The target was a HigA2-like helix-turn-helix domain-containing protein from Gammaproteobacteria.

Target sequence: MIEIEESSGNVYDDLGMDNAIDMSAKSELATKMNEVIKARRLTHVQASEIMGLSQATISGILRGDFRDVGEARMKECLSLLEHDIPDQ

Starting nanobody sequence: QVQLVESGGGLVQAGGSLRLSCAASGITLSSYWNGWYRQAPGKERELVAGIRSRSSRTYYADSVKGRFTISRDNAKNTVYLQMNSLKPEDTAVYYCAAIELSDNPSDYWGQGTQVTVSS

This is the structural model for those sequences.
């Protein structure tokens, strides 16, 4: 059985599967970040200070604009959120 | 021109101590999130310790907690990493970073300083 995937018509069509897997992993990380931020009622300014990320970068991540943010960087930032102790 | 210059690396025996310094010019370090990162051969760079902008609040990776201390001297525009009870696993190039938290971000990195811990 042959499955044929239709090309999207842009210059990165042949890389679409790898990009989709990478974006899916980043999407999970962004979702976890958002959950922690909401559960702790952090502002984007507070989250920026904890994670060592600019407010522009955090805002982008939380709205799905994380193509140019490395997966390893996002894992690091999630660890910073998870290790932050509210009283410290 | 922004410049971060690390110093204080070297060869030390296990159980020993080193203090790394990162002197900044062209920026005021306390206005940035400051971090020490390390990268061992064959491994990804990892965050070791961080100190928040305009604050004394700190972060430590579990592998160094209790042994390493990050601090910042605003008068000298310098961030330090005091490393005690060093282990061979701490061998890496250590990098200083200053991360801008504004809507127009800039990140600055030093060239790195080698730390080698012999067993």
């Amino acid at each position: 059985m042959i499955e044929i995937e239709e090309s999207s018509g842009n210059v990165y069509d042949d890389l679409g599967m790898d990009n989709a897997i990478d974006m899916s992993a980043k999407s999970e990380l962004a979702t976890k970040m958002n959950e922690v931020i909401k559960a702790r009622r952090l502002t984007h300014v507070q989250a920026s200070e904890i994670m060592g990320l600019s407010q522009a970068t955090i805002s982008g991540i939380l709205r799905g604009d994380f193509r140019d943010v490395g997966e390893a960087r996002m894992k690091e930032c999630l660890s910073l959120l998870e290790h932050d102790i509210p009283d410290q | 021109q922004v410049q971060l210059v690390e110093s204080g690396g070297g060869l030390v025996q296990a159980g020993g101590s080193l203090r790394l310094s990162c002197a900044a010019s062209g920026i005021t370090l306390s206005s940035y999130w400051n971090g020490w990162y390390r990268q061992a051969p064959g491994k990804e760079r990892e965050l070791v310790a961080g100190i928040r902008s305009r604050s004394s609040r700190t972060y430590y990776a579990d592998s160094v907690k209790g042994r390493f201390t990050i601090s910042r001297d605003n008068a000298k525009n310098t961030v330090y990493l005091q490393m005690n009870s060093l282990k061979p696993e701490d061998t890496a190039v250590y990098y200083c970073a200053a991360i801008e938290l504004s809507d127009n971000p800039s990140d600055y990195w030093g060239q790195g300083t080698q730390v080698t811990v012999s067993s």

All structures and binding effects described here came from computation, not measurement.

The first mutant changed the nanobody's Trp33 to Thr in CDR1 and Tyr59 to Gln in CDR2 (numbered sequentially along the chain). Once these swaps were introduced, the predicted interaction weakened. Neither design could be placed reliably on the target, so contacts offered no explanation, and the starting sequence remained the current lead.

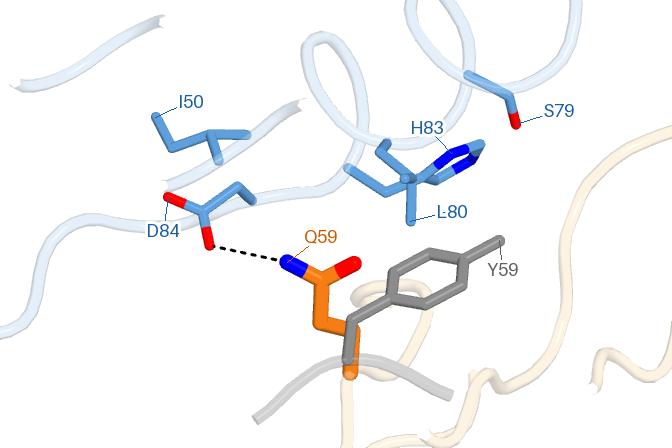
Tyr59 to Gln, with the old side chain gray, the new one orange, and target Ile50, Ser79, Leu80, His83 and Asp84 blue. These views use one predicted model apiece and draw its polar contacts as dashes; a bond that most other predictions lack is treated as absent in the text.

The next mutant paired Ser53 to Pro in CDR2 with Asn104 to Thr in CDR3. Its predicted binding surpassed that of the current lead, and both swaps were kept. A credible complex now emerged, with Pro53 resting against target Glu49 and Thr104 making no lasting contact. Proline may have stiffened CDR2 in a useful shape, but neither swap was tested alone.

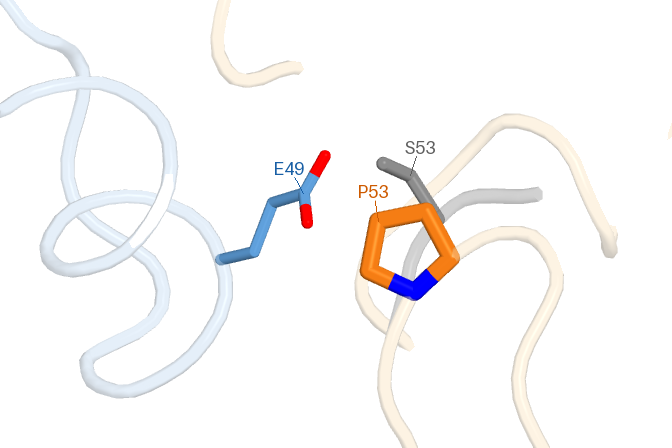
Ser53 to Pro, beside target Glu49.

With Tyr59 to Thr and, in CDR3, Ser102 to Asn, the modelled nanobody bound less favorably than the current lead. Tyr59 had hydrogen-bonded to target Ser79 and lain against Leu80 and His83; the shorter threonine reached only Leu80. Binder Trp33 and Asp62 also lost contacts, while position 102 merely grazed the target either way. The missing aromatic ring seemed the likelier cause.

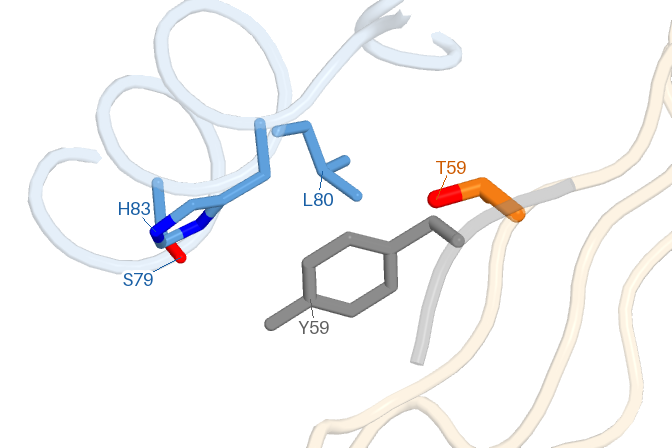
Tyr59 to Thr, with target Ser79, Leu80 and His83.

The CDR3 mutant Glu100 to Ser, modelled with the target, appeared a stronger binder and became the current lead. Neither residue held a steady contact. In the framework, Tyr37 gained a hydrogen bond and packing with target Glu76, while the Leu47 backbone lost its bond to that residue. Removing a negative charge may have suited this acidic target, though the contacts gave no direct explanation.

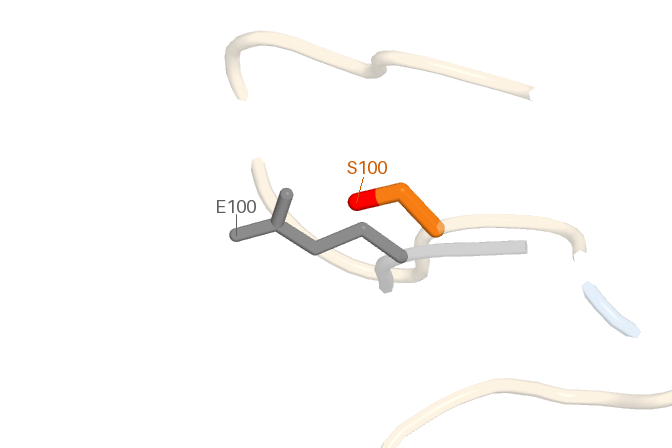
Glu100 to Ser, with no target residue near enough to draw.

Once Trp33 to Thr was introduced alone, the computed interaction weakened sharply. Tryptophan had hydrogen-bonded to the backbone of target Glu49 and nestled against Gly52 and Leu80. Threonine presumably could not span that surface, and the mutant had no dependable binding position.

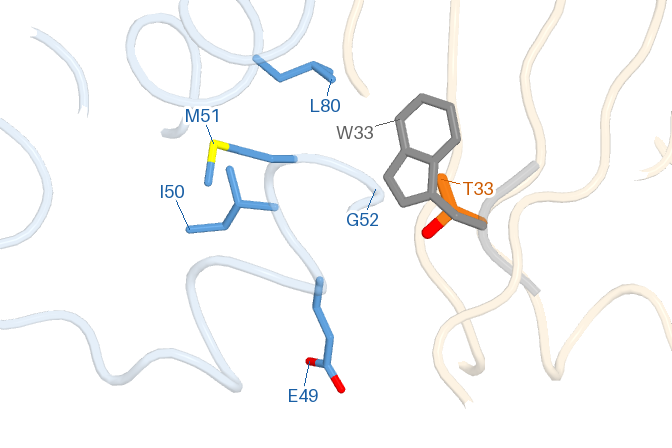
Trp33 to Thr, overlaid on the earlier pose, with target Glu49 through Gly52 and Leu80.

Predicted binding by the Trp33 to Tyr mutant trailed far behind that of the current lead. Again no well-defined complex formed. An aromatic ring was apparently not enough, perhaps because tyrosine lacks the breadth of the indole and holds its hydrogen-bond donor elsewhere.

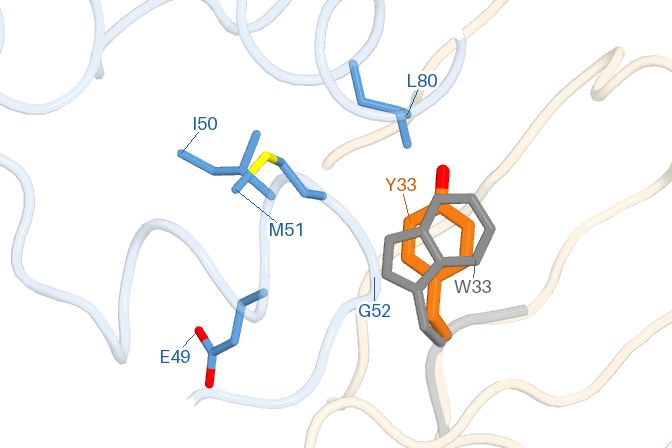
Trp33 to Tyr, overlaid on the earlier pose, with target Glu49 through Gly52 and Leu80.

In the modelled complex, the CDR3 mutant combining Ile99 to Leu and Leu101 to Thr bound more favorably, and it became the current lead. Position 99 still only brushed target Gly52 and Arg73. Leu101 had leaned on target Glu49, Gly52 and Leu53, whereas Thr101 sat against Ser48, Glu49 and Gly52 and hydrogen-bonded through its backbone to Ser48 and Gln55. Binder Ser100 also gained a backbone bond with target Ser54, and Trp33 a bond to the backbone of target Ile50. The smaller threonine may have let the loop settle closer, although the two swaps were not separated.

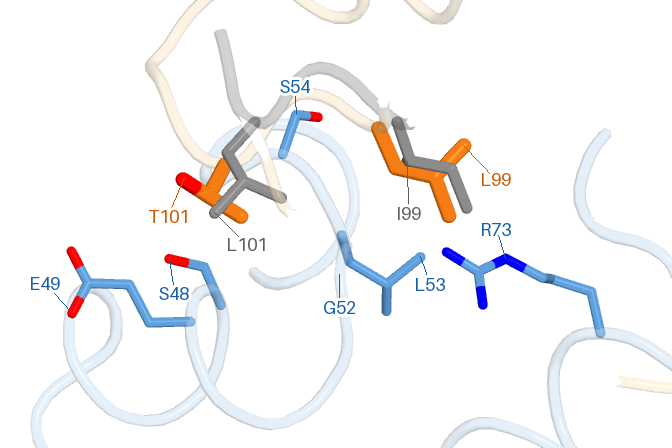
Leu101 to Thr and Ile99 to Leu, with target Ser48, Glu49, Gly52, Leu53, Ser54 and Arg73.

Once Ser102 to His was introduced, the predicted interaction weakened. The backbone hydrogen bond from position 102 to target Gln55 disappeared, as did those from binder Ser100 to target Ser54 and binder Thr101 to target Ser48. A new bond from binder Asp103 to the target's Ala56 backbone did not compensate. The bulkier ring probably shifted the loop.

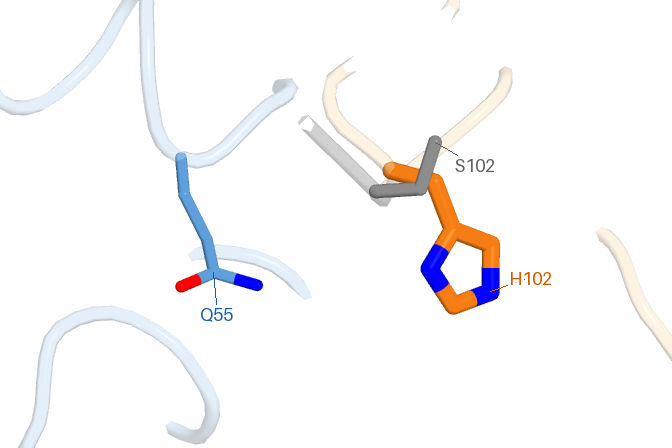
Ser102 to His, beside target Gln55.

Computed binding by the mutant carrying Thr101 to Leu and Ser102 to Thr fell far short of the current lead's. Leucine still packed against the target, but the backbone hydrogen bonds of positions 100 to 102 were gone, along with the salt bridge from binder Arg54 to target Glu49. Hydrophobic contact seemed a poor substitute for that polar network.

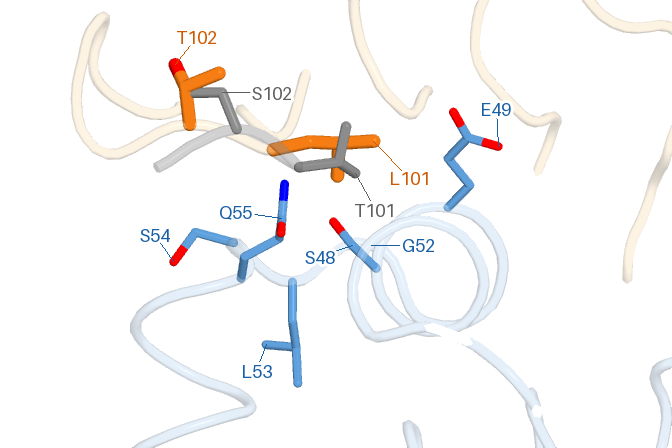
Thr101 to Leu and Ser102 to Thr, with target Ser48, Glu49 and Gly52 through Gln55.

In simulations, the mutant with Trp33 to Gln and Thr104 to His bound far less favorably than the current lead. Its placement became uncertain. Thr104 had only skimmed target Ser54, so suspicion fell on position 33, where glutamine could donate a hydrogen bond but offered no broad, flat face.

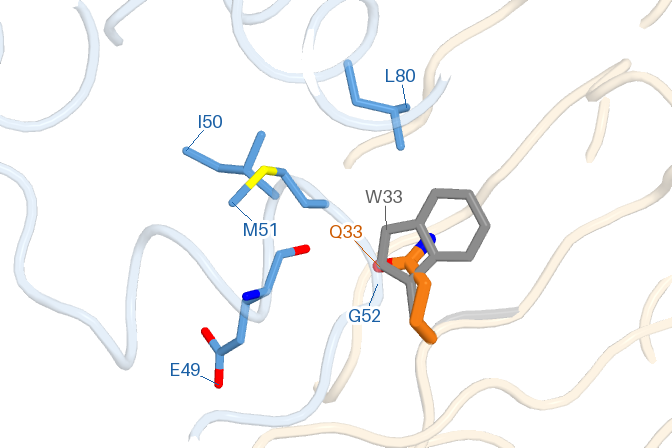
Trp33 to Gln, overlaid on the earlier pose, with target Glu49 through Gly52 and Leu80.

The Ser100 to Asp mutant, modelled in the complex, was seemingly a weaker binder. Its backbone bond with target Ser54 was lost, and neighboring Thr101 gave up its bonds to target Ser48 and Gln55, despite some new packing nearby. Both acidic residues tried here had now fared worse than serine, suggesting that charge, added size or both disturbed the loop.

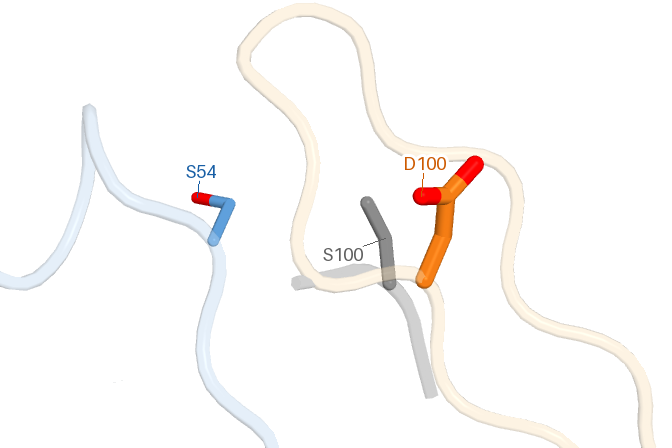
Ser100 to Asp, beside target Ser54.

Once Ser100 to Arg and Thr101 to Leu were introduced together, the predicted interaction weakened greatly. Leu101 made a backbone bond with target Gln55, but positions 100 and 102 lost theirs, and the bond to target Ser48 vanished. Larger side chains probably pushed CDR3 out of register, though arginine's share could not be isolated.

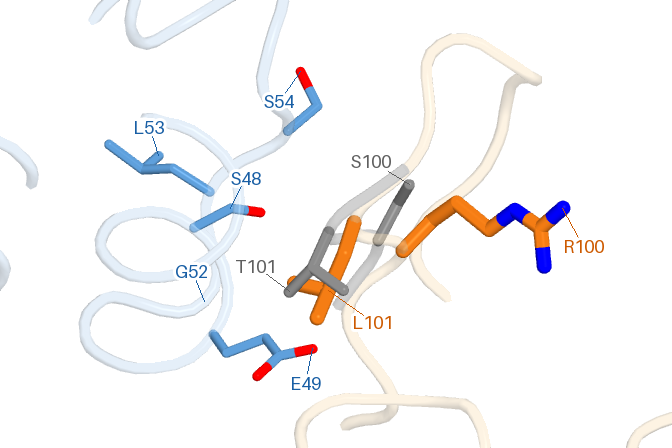
Ser100 to Arg and Thr101 to Leu, with target Ser48, Glu49 and Gly52 through Ser54.

Expected binding by the mutant with Pro53 to Leu and Thr101 to Ser lagged far behind that of the current lead. No trustworthy complex remained. Both original residues had touched target Glu49, and the loss of proline's rigidity, threonine's methyl group or both could have been responsible.

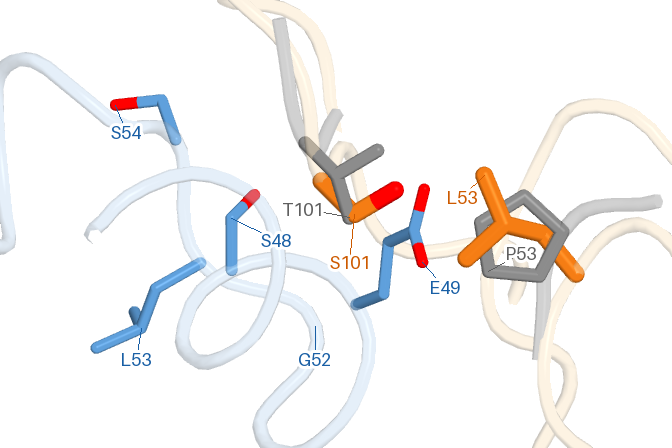
Pro53 to Leu and Thr101 to Ser, with target Ser48, Glu49 and Gly52 through Ser54.

In the computed complex, the CDR2 mutant Arg52 to Leu bound less favorably than the current lead. Leucine preserved the packing against target Glu49 and Ile50 but could not replace the salt bridge to Asp84. Binder Arg57 also lost its links to target Ile85 and Asp87 and came near the like-charged target Arg40. Arginine's charge therefore seemed to help organize this edge of the interface.

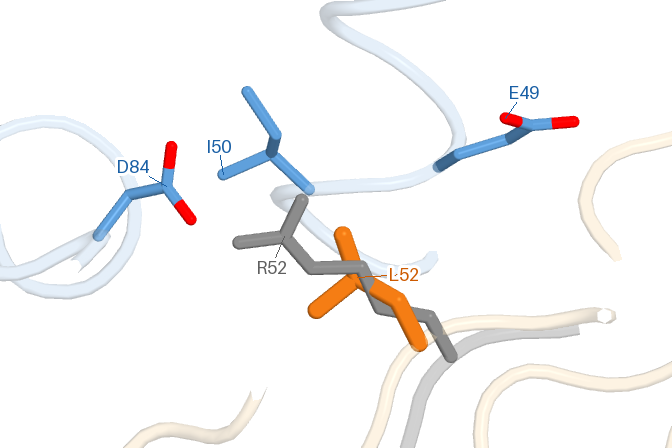
Arg52 to Leu, with target Glu49, Ile50 and Asp84.

The Trp33 to Leu mutant, modelled with the target, appeared a far weaker binder. Like the other replacements at this position, it left no reliable binding geometry. Hydrophobicity alone apparently could not stand in for the indole's shape and hydrogen bonding.

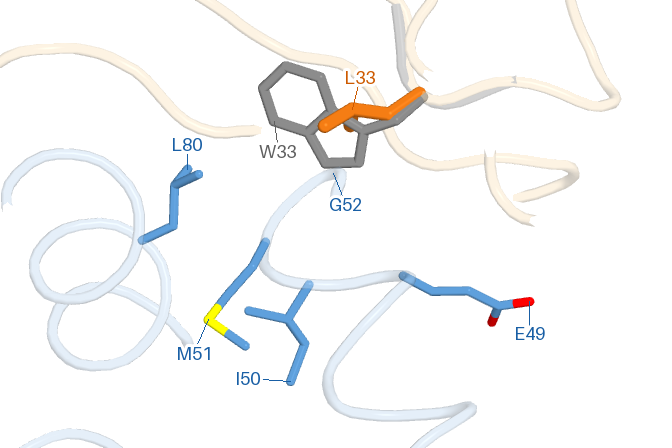
Trp33 to Leu, overlaid on the earlier pose, with target Glu49 through Gly52 and Leu80.

Once Arg54 to Ala in CDR2 and Thr101 to Trp were introduced, the computed interaction weakened severely. The mutant could not be positioned with confidence. Alanine removed the charge that had paired with target Glu49, and tryptophan may have crowded the closely fitted CDR3; either could have contributed.

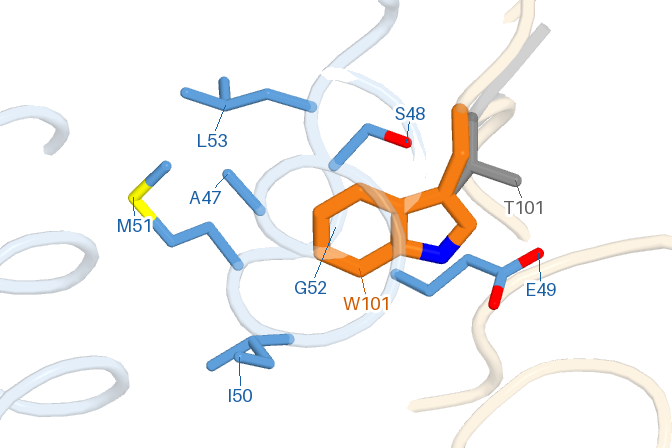
Thr101 to Trp, overlaid on the earlier pose, with target Ala47 through Leu53.

The best design thus carried Ser53 to Pro, Ile99 to Leu, Glu100 to Ser, Leu101 to Thr and Asn104 to Thr. It had a confidently modelled interface and was predicted to bind far better than the start.

Final sequence: QVQLVESGGGLVQAGGSLRLSCAASGITLSSYWNGWYRQAPGKERELVAGIRPRSSRTYYADSVKGRFTISRDNAKNTVYLQMNSLKPEDTAVYYCAALSTSDTPSDYWGQGTQVTVSS

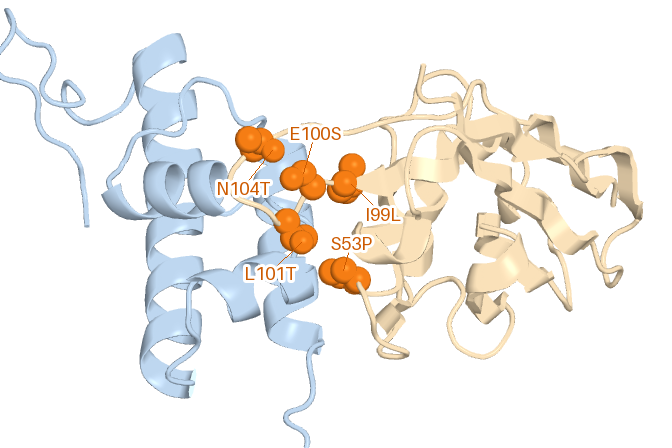
The final complex, with the target pale blue, the binder pale orange and side chains that differ from the start as orange spheres.

Against this target, the predictions favored a binder anchored by Trp33, which covered target Met51, Gly52 and Leu80 while hydrogen-bonding to the backbone of Glu49 and Ile50. They favored a positively charged CDR2, with Arg52, Arg54 and Arg57 meeting the target's acidic Glu49, Asp84 and Asp87, and Pro53 possibly holding the loop's shape. Binder Tyr59 lay against target Leu80 and His83, while framework Tyr37, Leu47 and Asp62 engaged the same helix. In CDR3, the preference was for small, neutral, polar residues, Ser100, Thr101 and Ser102, whose backbone bonded to target Ser48, Ser54 and Gln55. The changes to avoid, by these predictions, were replacing Trp33, removing the charge at position 52, placing an acid at 100, adding bulk at 100 to 102 and, less certainly, shortening Tyr59.